Shaping a minibinder against a HigA antitoxin

A methionine sits in a loop near the amino terminus of the target, a HigA family addiction module antitoxin from an unclassified Pseudomonas. Its flexible, nonpolar side chain lay among several residues of the starting design, a helical minibinder of 90 residues. The structures described here, like every gain or loss in binding, came from computation and not from experiment.

Target sequence: MSSTQRVDQGLPQNGMPYIHPGEVLREEFMVPAALGPKDLADILGVSEQLIADVVEERCGVTPDLAQHLAGVLKTSADFWNRLQSTYEERKASTGGEASSDGSSGSGA

Starting design: SEAEELLEMLEIFYAVSKSRGGFDSARLRKFLERQIKRVKDEKKKKKLEIYIEVLLKVIEEVGLEGGSPESYEIILERFLDEIQELENLQ

Structure prediction before any mutation:
């Protein structure tokens, strides 16, 4: 008998947390530059609420936002799009149902 | 695997480092430690801590200050070899 019996199956995939793009934006770009959500929103020409929602990890980075970020930060838009795609893929693999209903969920 | 998850984190940090104009292994350690603090499984957390130390040692030995793609590939390969050896022993 193994010491922990099917540990992989028994864990709800509590592996390494999947990095939300908003965490990267907040911790690796905004904090070091002393930018709040309003500051970045003003620079990008987008709403403060959008930036707040992203950095609080309530919504993801859309391709449109990725383009704005690339125009201001020294990143490509692809960097943000890949972060978002990786986050969604990993969350779906670990969380189960979120990916199957990531869209509106209407329709079969 | 834990090793693959850690390498995904490294890839993110490597891309951030290129955007900021340089790779800093002290910041990498801080970045990785922040991620693993949220891991709830204590056995996995301790394994990741060990893997982080291996990764940082390989980076120090190979060097990645300039963000060289060649050095990055060598680091990935050596790190995976080292982790495979550890996992085979366990």
């Amino acid at each position: 008998m193994s010491s922990t019996q099917r540990v992989d199956q028994g864990l709800p995939q509590n592996g390494m947390p999947y990095i939300h793009p908003g965490e990267v934006l907040r911790e690796e770009f905004m904090v070091p530059a002393a930018l709040g959500p309003k500051d970045l929103a003003d620079i990008l020409g987008v709403s403060e609420q959008l930036i707040a929602d992203v950095v609080e990890e309530r919504c993801g980075v859309t391709p449109d936002l990725a383009q704005h970020l690339a125009g201001v930060l020294k990143t490509s838009a692809d960097f943000w799009n890949r972060l978002q795609s990786t986050y969604e893929e990993r969350k779906a693999s670990t969380g189960g149902e979120a990916s199957s209903d990531g869209s509106s969920g209407s329709g079969a | 695997s834990e090793a693959e998850e850690l390498l995904e984190m490294l890839e993110i940090f490597y891309a951030v480092s290129k955007s900021r104009g340089g790779f800093d292994s002290a910041r990498l350690r801080k970045f990785l430690e922040r991620q693993i603090k949220r891991v709830k499984d204590e056995k996995k957390k301790k394994k990741l801590e060990i893997y982080i130390e291996v990764l940082l040692k390989v980076i120090e030995e190979v060097g990645l200050e300039g963000g060289s793609p060649e050095s990055y590939e060598i680091i990935l390969e050596r790190f995976l070899d080292e982790i495979q050896e550890l996992e085979n022993l366990q």

The methionine was the target's Met16. Beyond it lay the target's nonpolar Ile19, Phe29, Phe79 and Leu83, an acidic group of Glu23, Glu27 and Glu28, and the basic Arg82 and Arg90. The binder met this surface mainly with its first two helices. Below, replaced residues always belong to the binder and the partners they touch to the target. Each mutant was made from, and compared with, the best design so far.

The first mutant was Glu5Asp + Glu8Asp + Arg38Lys. In the first helix, Glu5 had touched the target's Met16 and hydrogen-bonded to its backbone, and Glu8 had formed a salt bridge with Arg90. In the second, Arg38 had rested on Pro17 and paired with Glu23. The modelled interface improved, and all three replacements were carried forward. Lys38 kept both partners, but Asp5 lost the hydrogen bond and Asp8 only grazed Arg90, so the contacts did not explain the gain.

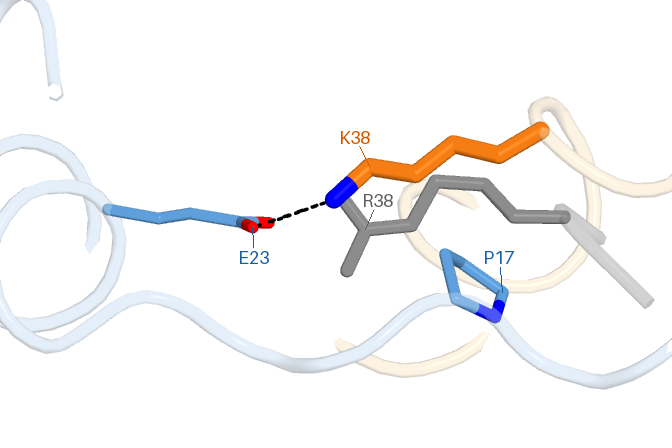
Arg38Lys beside the target's Pro17 and Glu23, with the old side chain gray, the new one orange and target residues blue. In every panel, a dashed line is a polar contact in that particular model; the text follows the consensus of the predictions, so the two can differ.

In Ile12Val + Ser19Ala + Leu48Asn, the outgoing Ile12 had lain against the target's Ile19 and Leu83, Ser19 against Thr75, and Leu48, in the third helix, against Met16. The mutant performed about equally in silico and was not kept. Val12 lost Ile19, Ala19 added Phe29, and Asn48 stayed on Met16. A small loss and a small gain may have cancelled.

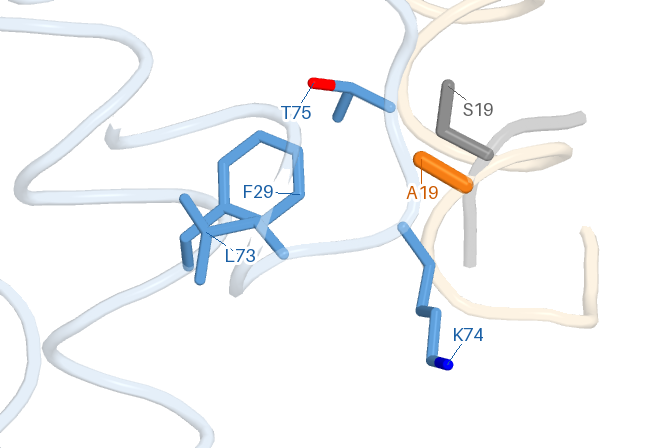
Ser19Ala with the target's Phe29, Leu73, Lys74 and Thr75.

Lys38Tyr changed only the residue that bridged to the target's Glu23 and leaned on Pro17. By the model, this mutant was less likely to bind. The tyrosine found no lasting partner, which suggested that the position needed a flexible chain to lie along the proline and a positive tip to meet the carboxylate.

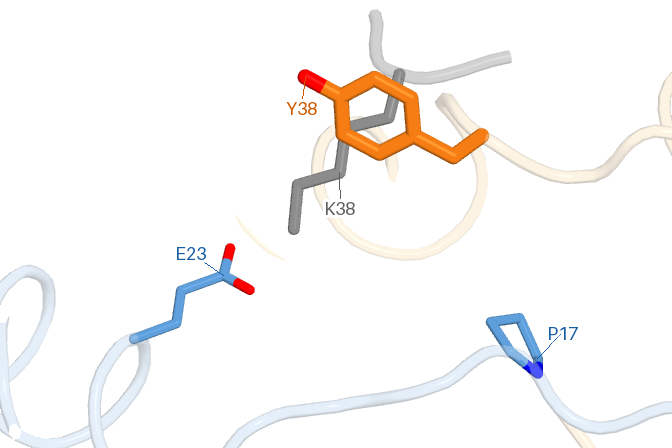
Lys38Tyr near the target's Pro17 and Glu23.

Next came Ile12Val + Phe31Tyr + Arg34Lys. Ile12 had covered the target's Ile19 and Leu83, Phe31 had by now settled against Glu28, and Arg34 had formed salt bridges with Glu23, Glu27 and Glu28. The mutant underperformed in silico, and the model could not place it reliably. Lysine spreads its hydrogen bonds less widely than arginine and may have served the acidic group poorly, though the other replacements could also have been responsible.

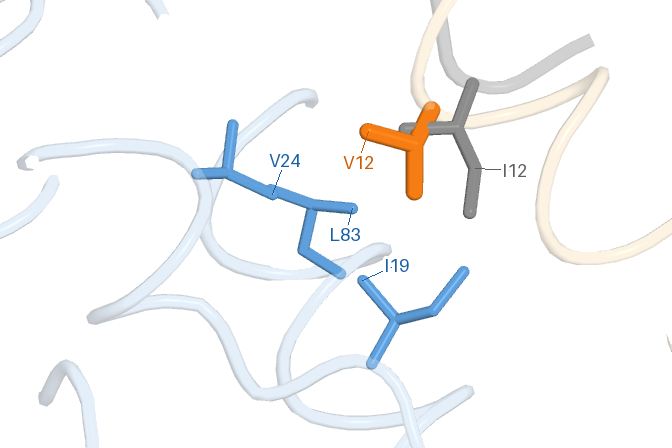
Ile12Val with the target's Ile19, Val24 and Leu83.

Ile12Glu + Gln35Arg + Lys47Glu + Leu48Asn again altered the binder's contacts with Ile19, Leu83 and Met16. Gln35 had also touched the target's Ile19 while hydrogen-bonding to Glu23, whereas Lys47 had had no regular partner. The modelled interface was essentially level, and the mutant was set aside. Glu12 left Leu83 but paired with Arg90, Arg35 bridged to Glu23 and bonded to the backbone of Pro17 and Tyr18, and Asn48 bonded to the backbone of Asn14. The new polar contacts perhaps just repaid the lost nonpolar ones.

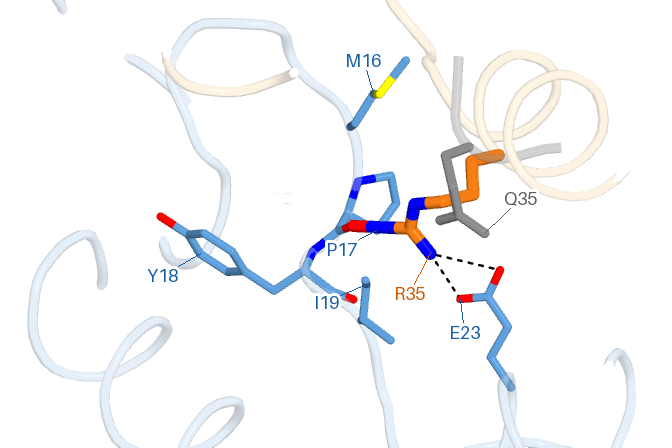
Gln35Arg among the target's Met16, Pro17, Tyr18, Ile19 and Glu23.

Before Phe13Tyr + Ala15Met + Arg20Leu + Lys46Arg, Phe13 had brushed the target's Glu28, Ala15 had faced Phe79, Arg20 had rested on Phe29, and Lys46 had made no stable contact. The mutant was about as likely to bind, by the model, and was not adopted. Met15 extended to Arg82 and Leu20 retained Phe29, while the binder's Arg34 lost its bridge to Glu27. Position 20 apparently could do without a charge in this setting.

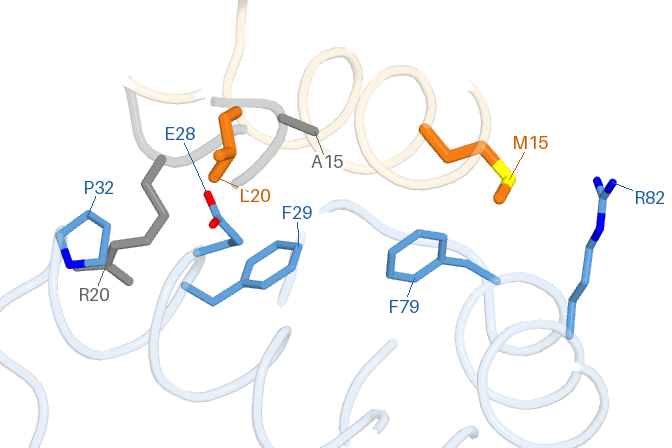
Arg20Leu and Ala15Met with the target's Glu28, Phe29, Pro32, Phe79 and Arg82.

Phe13Tyr + Arg20Ile + Arg34Ile replaced the residue skimming the target's Glu28, the arginine on Phe29 and the arginine at the acidic group. The modelled interface deteriorated. Tyr13 and Ile20 made no persistent contact, and Ile34 scarcely reached Glu23. The vanished salt bridges were the likeliest cause, although the loss of Phe29 may have added to it.

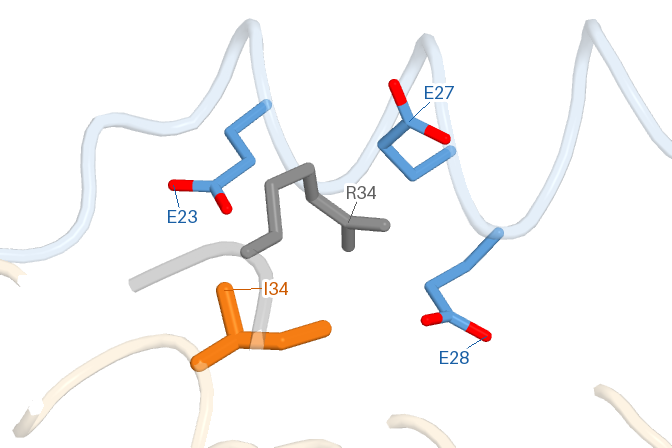
Arg34Ile opposite the target's Glu23, Glu27 and Glu28.

Ser19Phe + Phe31Asn + Lys38Trp removed side chains that had met the target's Thr75, its Glu28, and its Pro17 and Glu23, respectively. In silico the mutant underperformed, with no trustworthy arrangement of the complex. Tryptophan, like tyrosine earlier, could not supply a charge at position 38, and phenylalanine may have crowded position 19, but neither effect was isolated.

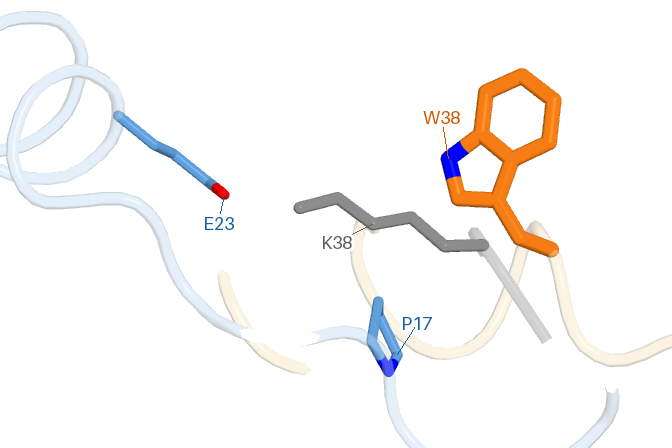
Lys38Trp, laid onto the earlier design's pose, with the target's Pro17 and Glu23.

In Ser19Gly + Arg34Tyr + Leu48Phe, the old residues had engaged the target's Thr75, the acidic group and Met16. The model judged the mutant less likely to bind. Gly19 made only glancing contacts, Phe48 covered Gly15 and Met16, and Tyr34 lay against Glu23 without any salt bridge. Lost charge pairing was again a plausible reason, as was glycine's tendency to loosen a helix.

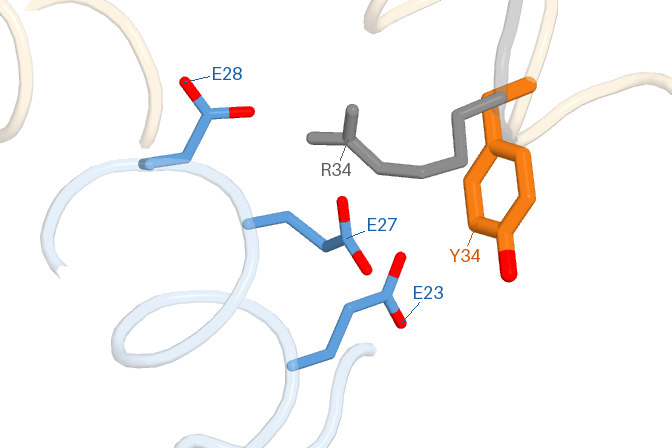
Arg34Tyr with the target's Glu23, Glu27 and Glu28.

Val16Ile lengthened a side chain in the first helix that had nestled among the target's Glu28, Phe29 and Phe79. The modelled interface hardly changed, and valine was retained. Isoleucine kept these neighbours and added Val24, so there seemed to be room for another carbon but little reward for it.

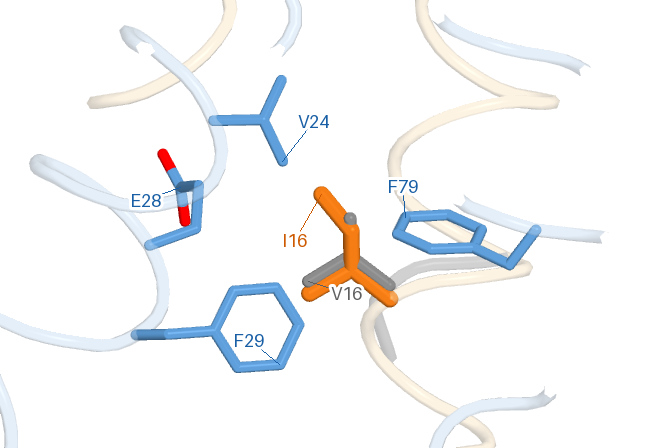
Val16Ile among the target's Val24, Glu28, Phe29 and Phe79.

Ala15Trp + Ser19Asp + Gln35Tyr followed. Ala15 had touched the target's Phe79, Ser19 its Thr75, and Gln35 its Ile19 and Glu23. This mutant was far less likely to bind, by the model, and its position on the target was uncertain. Bulky rings and a new charge at closely fitted positions may have kept the helices from seating, though the blame could not be apportioned.

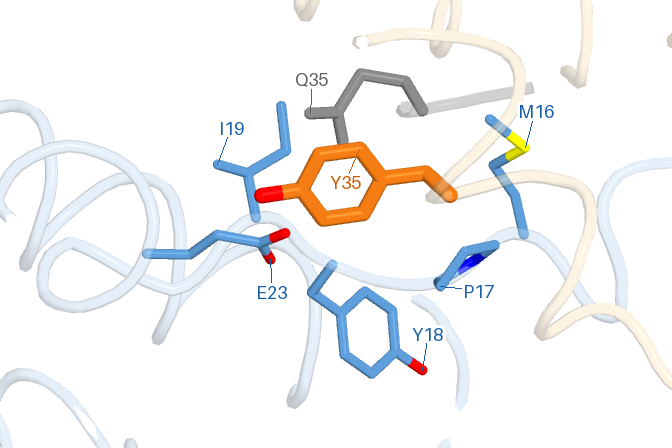
Gln35Tyr with the target's Met16, Pro17, Tyr18, Ile19 and Glu23.

Gln35Lys acted alone on the residue that lay over the target's Ile19 and hydrogen-bonded to Glu23. It underperformed in silico and yielded no dependable complex. A positive charge near Glu23 was evidently not enough. Glutamine, and the arginine tolerated earlier alongside other replacements, both end in flat hydrogen-donating groups, which may have fitted here better than lysine's amine.

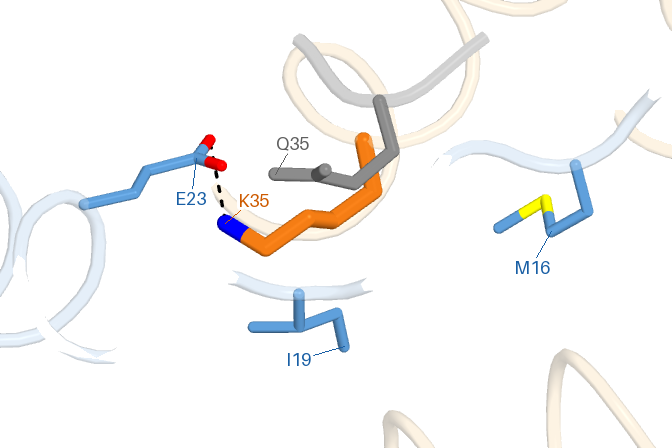
Gln35Lys beside the target's Met16, Ile19 and Glu23.

Asp5Thr + Phe31Leu + Arg34Lys + Gln35Glu changed residues that had contacted, in turn, the target's Met16, Glu28, the acidic group, and Ile19 with Glu23. The modelled interface deteriorated, and the docking was again unresolved. Glu35 would have set a negative charge beside Glu23 just as Arg34 was withdrawn, a reasonable but unproven explanation.

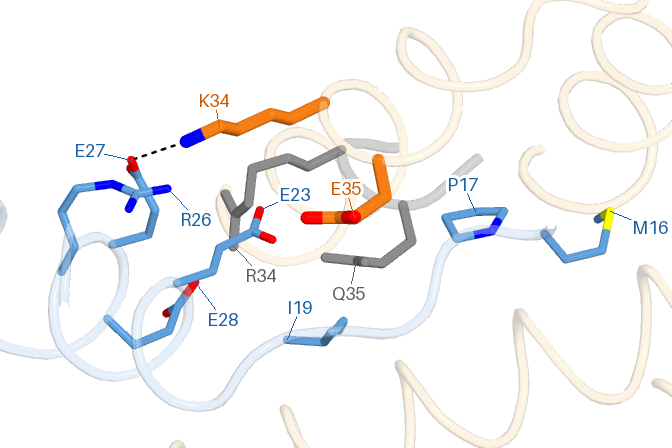
Gln35Glu and Arg34Lys with the target's Met16, Pro17, Ile19, Glu23, Arg26, Glu27 and Glu28.

In Val16Leu + Arg20Lys + Phe31Leu + Lys38Arg, Val16 had touched the target's Glu28, Phe29 and Phe79, Arg20 its Phe29, Phe31 its Glu28, and Lys38 its Pro17 and Glu23. The mutant drew level in silico and was not taken further. Leu16 added Val24, Leu31 moved to Ile19, and Arg38 kept the same partners. Lys20 bridged to Glu28 as the binder's Arg34 let go of it. Preserving each side chain's character probably preserved the fit.

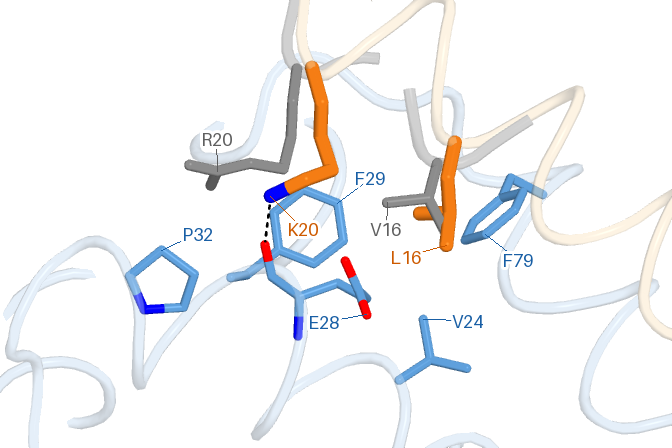
Val16Leu and Arg20Lys with the target's Val24, Glu28, Phe29, Pro32 and Phe79.

Met9Ser + Ile36Val + Lys44Tyr + Leu48Asn surrounded the target's Met16. Met9 and Leu48 had pressed against it, Ile36 had touched it lightly, and Lys44 had skimmed Asn14, Gly15 and Met16. The mutant outperformed in silico and became the best design so far. Tyr44 lay on Gly15, Asn48 held Met16, Ser9 and Val36 made only faint contact, and the binder's Arg27 gained a hydrogen bond to the backbone of Glu27. Smaller side chains may have let the loop settle, but no replacement could be credited individually.

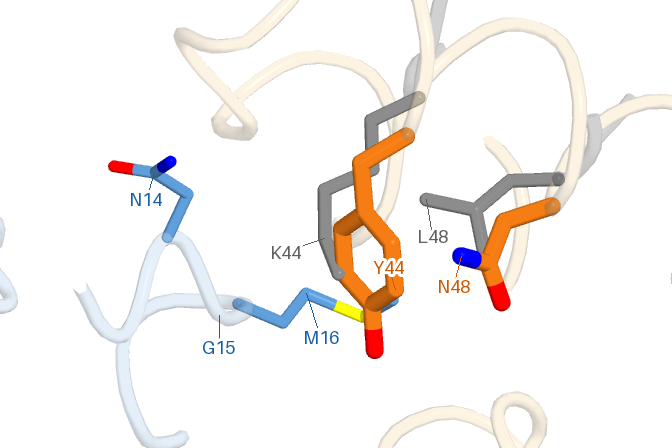
Lys44Tyr and Leu48Asn along the target's Asn14, Gly15 and Met16.

Ser19Ala was then tried by itself, at a serine that now only grazed the target's Lys74 and Thr75. The modelled interface improved, and the alanine was kept. Its contacts were just as light and did not account for the result. Alanine favors helices more than serine does and leaves no hydroxyl to satisfy, which may have helped here, though no net gain had appeared when it came with other replacements.

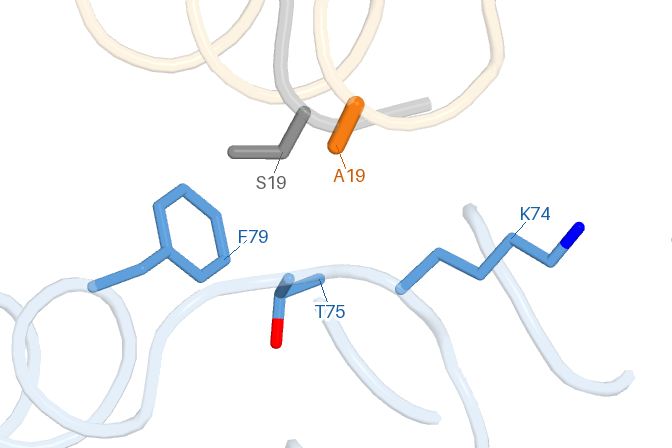
Ser19Ala near the target's Lys74, Thr75 and Phe79.

Ile12Val + Gly67Pro + Leu89Ala combined the residue on the target's Ile19 and Leu83 with a loop glycine and a fourth-helix leucine, neither in regular contact. By the model, binding became less likely. Val12 still reached both partners, and the other two positions stayed unengaged. The contacts offered no explanation, and a looser fit or a disturbed binder fold were both possible.

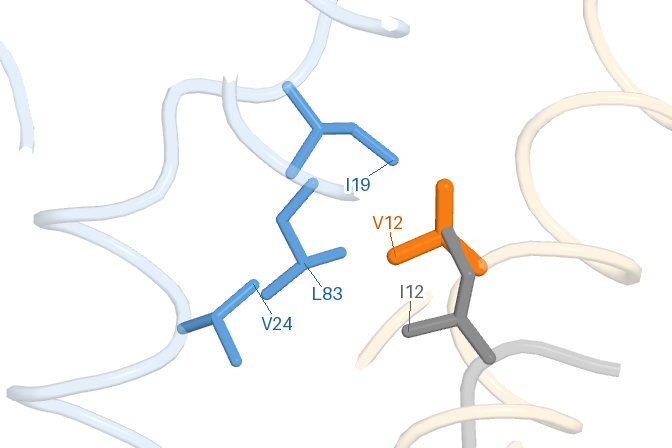
Ile12Val against the target's Ile19, Val24 and Leu83.

In Leu6Phe + Ala15Met + Tyr44Lys, Leu6 had only just reached the target's Met16, Ala15 had faced Phe79, and Tyr44 had lain along Asn14, Gly15 and Met16. The mutant outperformed in silico and was adopted. Phe6 rested against Met16, Met15 reached Arg82 and Leu83, and the restored Lys44 touched Asn14 and bonded to the backbone of Gln13. The binder's Glu2 and Asp5 also took up contacts along Pro12 to Asn14. A broader hold on the loop probably contributed, though the replacements were not separated.

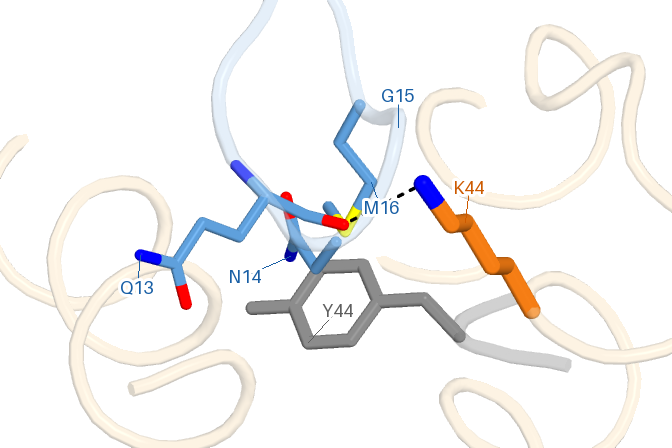
Tyr44Lys with the target's Gln13, Asn14, Gly15 and Met16.

This last mutant was the best overall. It was far more likely to bind than the starting design, by the model, and its interface was predicted with confidence. It carried Glu5Asp + Leu6Phe + Glu8Asp + Met9Ser + Ala15Met + Ser19Ala + Ile36Val + Arg38Lys + Leu48Asn.

Final design: SEAEDFLDSLEIFYMVSKARGGFDSARLRKFLERQVKKVKDEKKKKKNEIYIEVLLKVIEEVGLEGGSPESYEIILERFLDEIQELENLQ

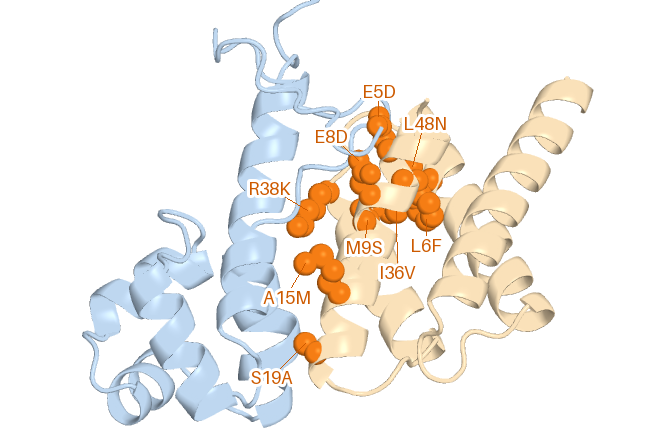
The whole final complex, with the target pale blue, the binder pale orange and side chains that differ from the start as orange spheres.

The predictions favored a binder that answered each part of the site in kind. Around the target's Met16, the best design offered nonpolar cover from Phe6 and Val39, while Asp5, Lys44 and Asn48 hydrogen-bonded to the neighbouring backbone. Over the target's Ile19, Phe79 and Leu83 it placed nonpolar side chains at positions 12, 15, 16 and 31, with a small alanine at 19. Its acidic residues at 8 and 11 paired with the target's Arg90.

At the target's glutamates, the predictions favored arginine at binder position 34, lysine or arginine at 38, and glutamine at 35, supported by Arg20 and Arg27. They disfavored tyrosine at 38 and lysine at 35, each tested alone. With less certainty, since other replacements came along, they also argued against giving up Arg34, putting an acid at 35, or introducing large rings at 15, 19 and 35.